The target is the Tat pathway signal protein from Mesorhizobium.

Target sequence: MADSDNNTTLPFVTRRKVLAGTAIAMAATQATSFARSDLEGDDAIDPAVSVWRRWQAAWEETEQLCNQQQRLERVLIETVGFPCTTVKLSDGESVTVHSLGALQELLRVRPANTVARARAETEIVAHQARWDAAGREIGYSTSLLTECEAAERAQALLELLSQVPATSLAGIAAKLDAVLREGEYSLHDGESPWPQIRSALDDIARIREQKVTS

Starting nanobody sequence: QVQLVESGGGLVQAGGSLRLSCAASGRISSIYTMGWFRQAPGKERESVAAISWSSGRKHYADSVKGRFTISRDNSKNTVYLQMNSLKPEDTAVYYCAAGTGGFLAFVRGADYWGQGTQVTVSS

Structure prediction before any mutation:
Amino acid sequence: MADSDNNTTLPFVTRRKVLAGTAIAMAATQATSFARSDLEGDDAIDPAVSVWRRWQAAWEETEQLCNQQQRLERVLIETVGFPCTTVKLSDGESVTVHSLGALQELLRVRPANTVARARAETEIVAHQARWDAAGREIGYSTSLLTECEAAERAQALLELLSQVPATSLAGIAAKLDAVLREGEYSLHDGESPWPQIRSALDDIARIREQKVTS
Amino acid sequence: QVQLVESGGGLVQAGGSLRLSCAASGRISSIYTMGWFRQAPGKERESVAAISWSSGRKHYADSVKGRFTISRDNSKNTVYLQMNSLKPEDTAVYYCAAGTGGFLAFVRGADYWGQGTQVTVSS
């Protein structure tokens, strides 16, 4: 059972340290050359190609909404500041926390006097309230929901893509493109099976282009 | 409110693998982001990987990209970190974390934290 005395929920970051430590870049998957190509004729009537086009649109919409949500989050940080309070503990150390829950857990283990505790609790609650209100005003709260809805549509189309038959090389390539973009985003591209699948997609695309141009 | 319980840490030789689990319970309906942080001796806590609760979009620190995979089991409210090709530099206490905002808010300070699980990679 988790031991709350061993909880290490003490937020440690200052604004400077957070900026220095936040260089986690979201992996951006890129459309394959197949995905960028125009599809015509028998390829265009392939039911797998049809579902894949819908999936691709929803997938791209999810990426755009994720980017928008991050921009709005940055605006909140710049205008309201990320919620925080700093409390001086009885041992003399000052600690910054980013939520009421984190403050309460900290003070359970490392107490502060009654006045310092009450002030810190009031401050973090007020800061959180300003964050929430500004987030509603600029559409940040809605953007989280909108991203979720787009992601659900994309996932449903990905599931449907597994159920429809391909009737052309383009349809098979479309299924492999979806696997690569979902897998490479989620898994590391240097490990099996991703290089093998990329090779197969490249081969199918090349053979299809040879048939189209010959 | 929200409780996070990690498991799966341990001692492993370089090149080996471990899988961490984190089960969430309590008032989890407000969670948008879950993920993992780590803290090596003498270093500051850093984010390792995160997953959007709703979209399933994943994010990795550059130092672990290509080796670690985060995933989620919606039916168990559980997040996993598959750690492959482990290096001595991966030795740290690994913390599960959860937050109510997007990735930027999560990285700056998650709202909920687990107790941590030790991962030690010997050479």

All structures and binding changes described here were predicted by a computational model, not measured in the lab.

## Design 1: L104K

The mutation L104K, in the nanobody's CDR3 loop, was predicted to weaken binding. L104 had rested against target E73 and R74, with a backbone hydrogen bond to E73. The model could not place the lysine variant reliably, so repulsion from the positive R74 is only a plausible explanation. The starting nanobody remained the running best.

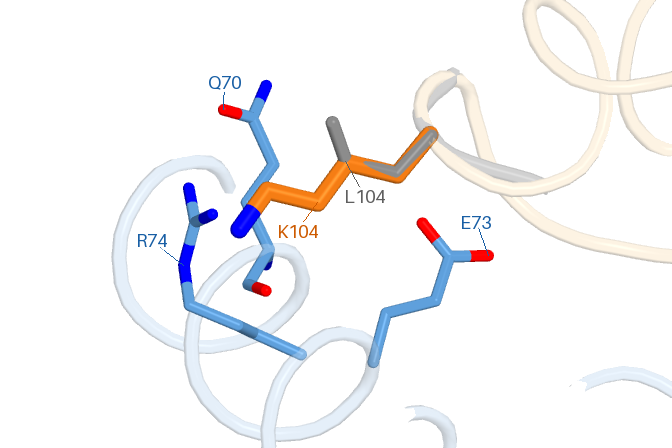
L104K laid onto the starting pose near target Q70, E73 and R74, with the old side chain gray, the new one orange and target residues blue. Each close-up shows one of several predicted models, with close polar atoms joined by dashes; the description keeps to bonds found in a majority of the models.

## Design 2: L104E

With L104E, predicted binding was far stronger. Glutamate kept the backbone hydrogen bond to target E73, touched target I77 and formed a salt bridge with target R74, suggesting that this site rewards a complementary negative charge. The nanobody also shifted, and its R57 gained a hydrogen bond to target Q70. This design became the running best.

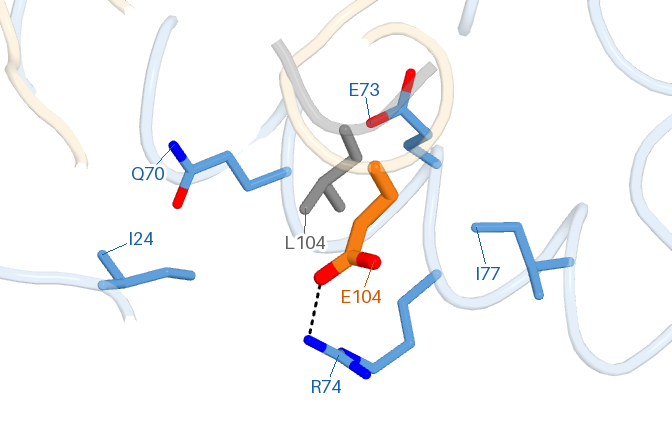
L104E with target I24, Q70, E73, R74 and I77.

## Design 3: A105R

A105R, at the next CDR3 position, underperformed the running best in silico. Like alanine, arginine lay against target F82, and it added hydrogen bonds to target Q128 and, through its backbone, E73. However, the nanobody moved and its R57 lost the bond to target Q70. Accommodating the long side chain may have cost more than the new bonds returned, and alanine stayed.

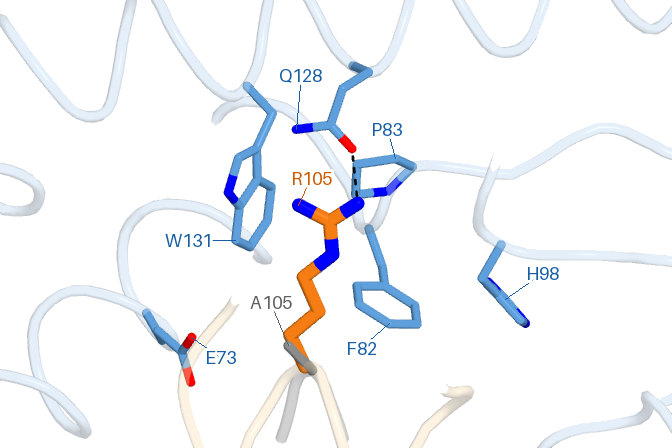
A105R with target E73, F82, Q128 and W131.

## Design 4: E104Y

E104Y made the nanobody much less likely to bind, by the model. Tyrosine still contacted target E73 and R74 but, being neutral, could not form the salt bridge. Hydrogen bonds from nanobody S54 to target E147 and from nanobody R57 to target Q70 also disappeared as the pose changed. The result again pointed to the value of glutamate's charge, and E104 was retained.

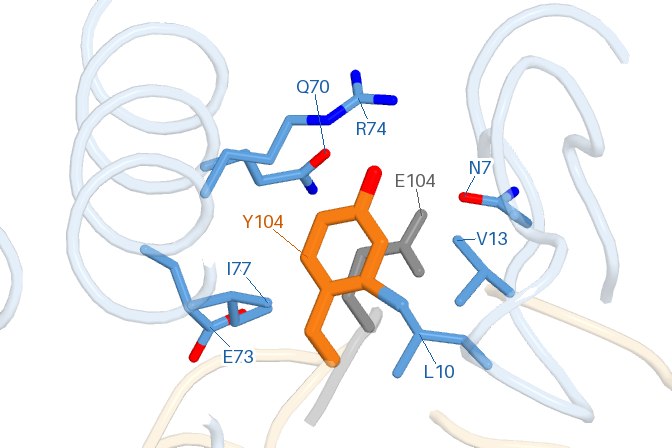
E104Y with target Q70, E73, R74 and I77.

## Design 5: G109I

Predicted binding was weaker with G109I, in CDR3. Glycine had only grazed target F82 and H98, whereas isoleucine packed against both. In the altered pose, nanobody F103 met target Q70 while nanobody R57 lost its bond to that residue. The loop may need glycine's small size or flexibility more than extra packing. The mutation was dropped.

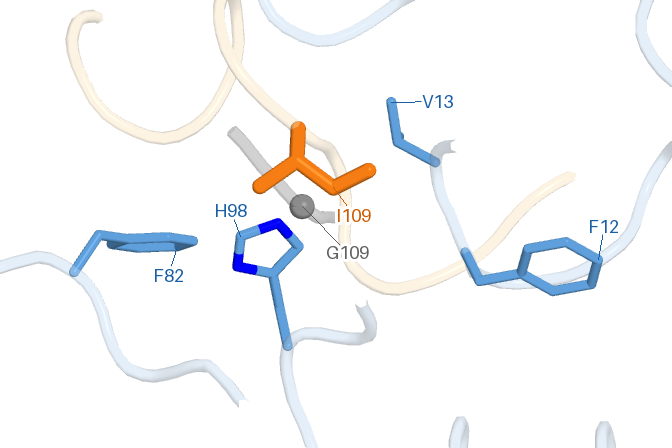
G109I with target F12, V13, F82 and H98.

## Design 6: S52R

S52R, in CDR2, outperformed the running best in silico by a wide margin. Serine had scarcely reached target E147. Arginine formed a salt bridge with it, lay against target C66 and hydrogen-bonded to target Q69 and Q70.

Arginine's length and positive, hydrogen-donating tip probably suited this polar, acidic patch. As the pose adjusted, nanobody Y32 traded target Q69 for C148, and nanobody S54 and R57 lost hydrogen bonds to target E147 and N67, respectively. The running best now carried S52R/L104E.

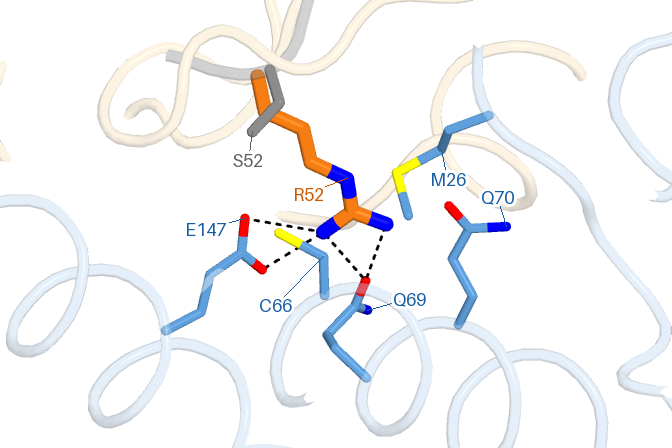
S52R with target C66, Q69, Q70 and E147.

## Design 7: R108M

R108M, in CDR3, left predicted binding about the same. Methionine preserved arginine's packing against target I77 and F82, although the backbone hydrogen bond to target H98 was lost. A positive charge seemed unnecessary beside these hydrophobic residues. With no clear gain, the running best stood.

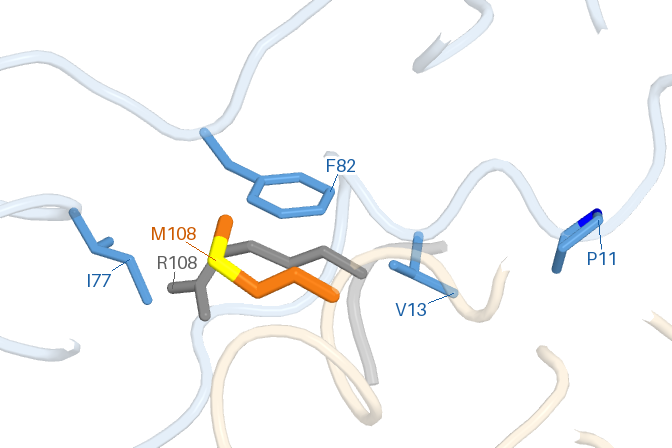
R108M with target P11, V13, I77 and F82.

## Design 8: R57L

The CDR2 mutation R57L performed on a par with the running best in silico. Arginine had made a salt bridge with target E63 and hydrogen bonds to target Y185 and the backbone of target W59. Leucine gave these up and packed against target M26, W59 and C66. Either that packing compensated or the polar bonds contributed little. The mutation was not carried forward.

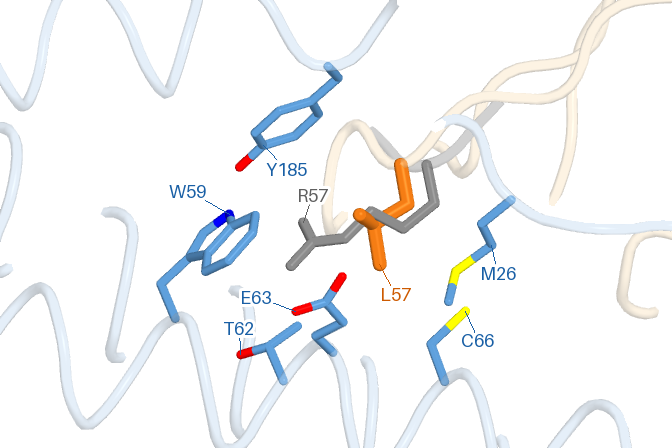
R57L with target M26, W59, E63, C66 and Y185.

## Design 9: R57V

With R57V, the nanobody was about as likely to bind as the running best, by the model. Valine touched target M26 and C66 without any of arginine's polar bonds, while the backbone of nanobody F103 gained a hydrogen bond to target Q70. Tolerance of so short a side chain suggested that arginine's reach was dispensable here. The running best was unchanged.

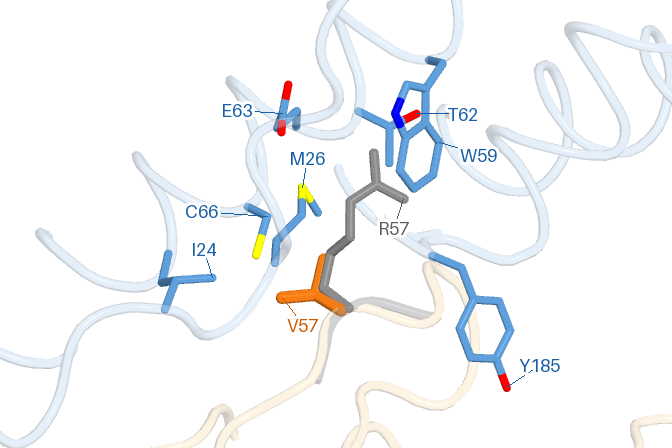
R57V with target M26, W59, E63, C66 and Y185.

## Design 10: A105Y

A105Y was predicted to weaken binding. Tyrosine kept contact with target F82, reached target W131 and hydrogen-bonded to target Q128, but the backbone bond that alanine made to target E73 in the running best was gone. As with arginine, a larger residue made new contacts and shifted the pose, suggesting that the loop sits better with a small one. Alanine was kept.

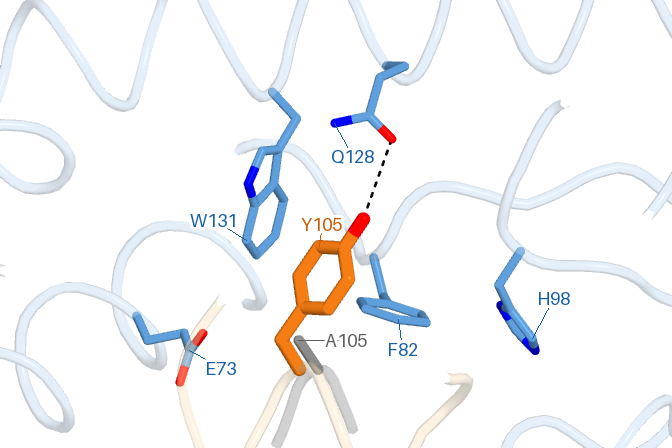
A105Y with target E73, F82, Q128 and W131.

## Design 11: R57K

Predicted binding was essentially unchanged by R57K. Lysine preserved the salt bridge with target E63 but lost arginine's contacts with target M26, W59 and Y185, and nanobody Y32 parted from target C148. Since charged and hydrophobic residues had fared alike, no particular interaction at position 57 appeared essential. The running best kept its arginine.

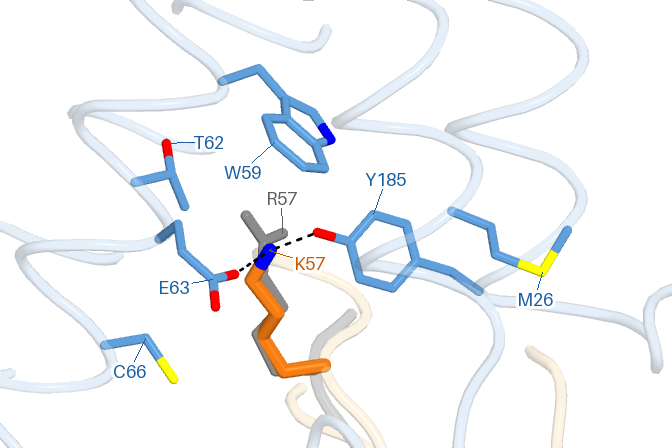
R57K with target M26, W59, E63 and Y185.

## Design 12: R108A

R108A roughly matched the running best in silico. Alanine still touched target F82, but gave up the packing against target I77 and the backbone bond to target H98. Together with the methionine result, this implied that most of the arginine side chain added little. The mutation was not adopted.

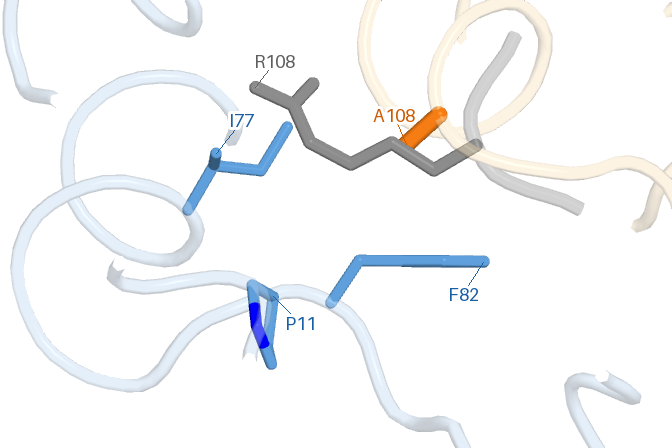
R108A with target P11, I77 and F82.

## Design 13: G102Y

By the model, G102Y in CDR3 made the nanobody less likely to bind. Tyrosine retained glycine's backbone hydrogen bond to target E73 and added packing against target C66, Q69 and Q70. Nanobody R52 already used that patch, so the ring may have crowded it. In the shifted pose, nanobody R57 lost its bond to target Y185, and packing against target E73 passed from nanobody E104 to A105. Glycine stayed.

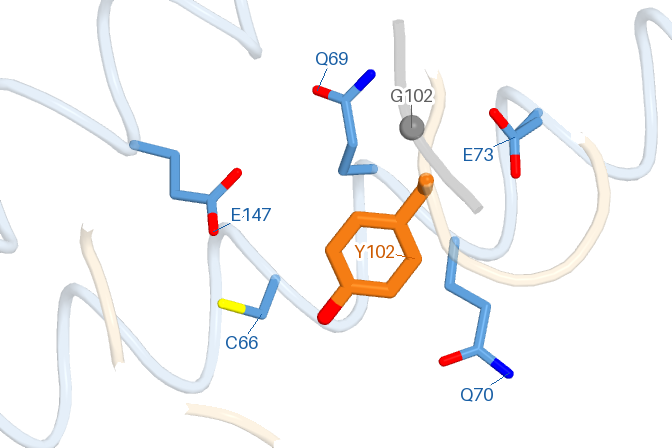
G102Y with target C66, Q69, Q70, E73 and E147.

## Design 14: K58T

K58T, in CDR2, made little difference to predicted binding. Lysine had leaned against target Y185, and threonine instead hydrogen-bonded to that residue's backbone. The exchange appeared to be an even one, and the running best remained as it was.

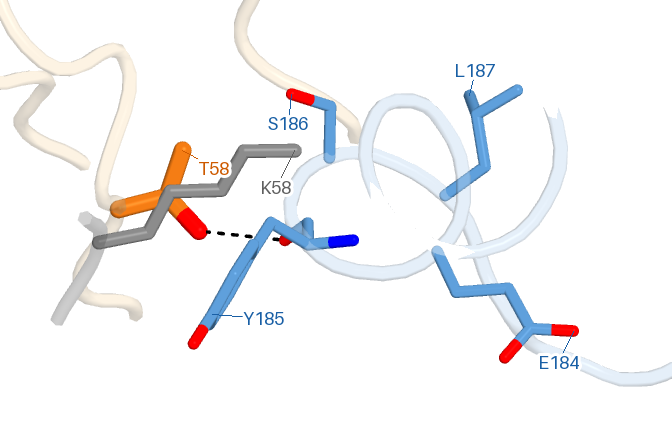
K58T with target E184, Y185, S186 and L187.

## Design 15: G102P

With G102P, predicted binding was far weaker. Glycine's backbone had bonded to target E73, but the proline variant yielded no trustworthy arrangement for comparison. Proline lacks an amide hydrogen and restricts the backbone, so it may have disrupted that bond or the loop's shape. A need for a small, flexible residue would fit the tyrosine result too. The mutation was discarded.

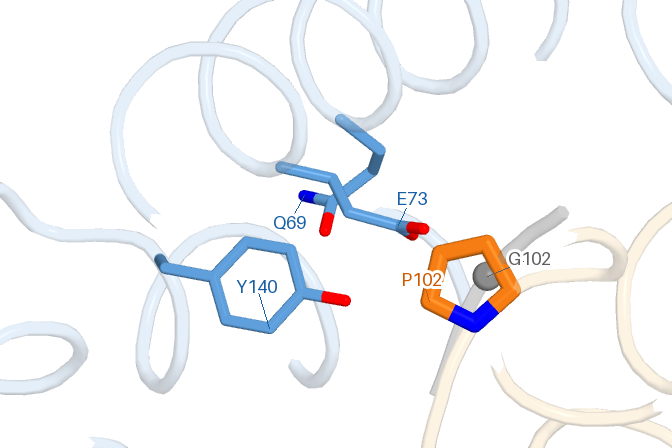
G102P with target Q69, E73 and Y140.

## What the target wants from a binder

The best design overall carried S52R/L104E. Its interface was modelled with confidence, and its predicted binding was far stronger than that of the starting nanobody.

Final sequence: QVQLVESGGGLVQAGGSLRLSCAASGRISSIYTMGWFRQAPGKERESVAAIRWSSGRKHYADSVKGRFTISRDNSKNTVYLQMNSLKPEDTAVYYCAAGTGGFEAFVRGADYWGQGTQVTVSS

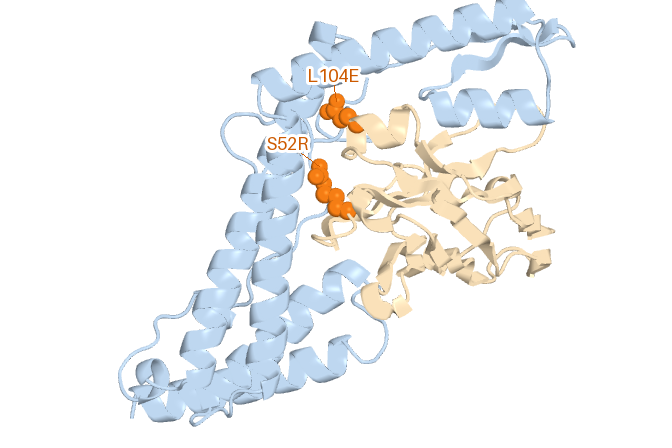
The final complex, with the target pale blue, the nanobody pale orange and the S52R/L104E side chains as orange spheres.

The predictions favor complementary charges at two nanobody positions. At 52, they favor a long, positive arginine that pairs with target E147 and hydrogen-bonds to target Q69 and Q70. At 104, they favor a negative glutamate facing target R74, with lysine and tyrosine best avoided.

In the final model, the nanobody backbone from 102 to 105 hydrogen-bonded to target E73, while nanobody A105 and R108 covered target F82 and nanobody Y32 lay against target L144 and C148. Nanobody positions 57, 58 and 108 made contacts but accepted every replacement tried, without clear gain or loss.

The predictions also favor keeping parts of CDR3 small, with glycine at 102 and 109 and alanine at 105. They argue against proline at 102 and against bulky side chains at any of these positions, even ones that add contacts.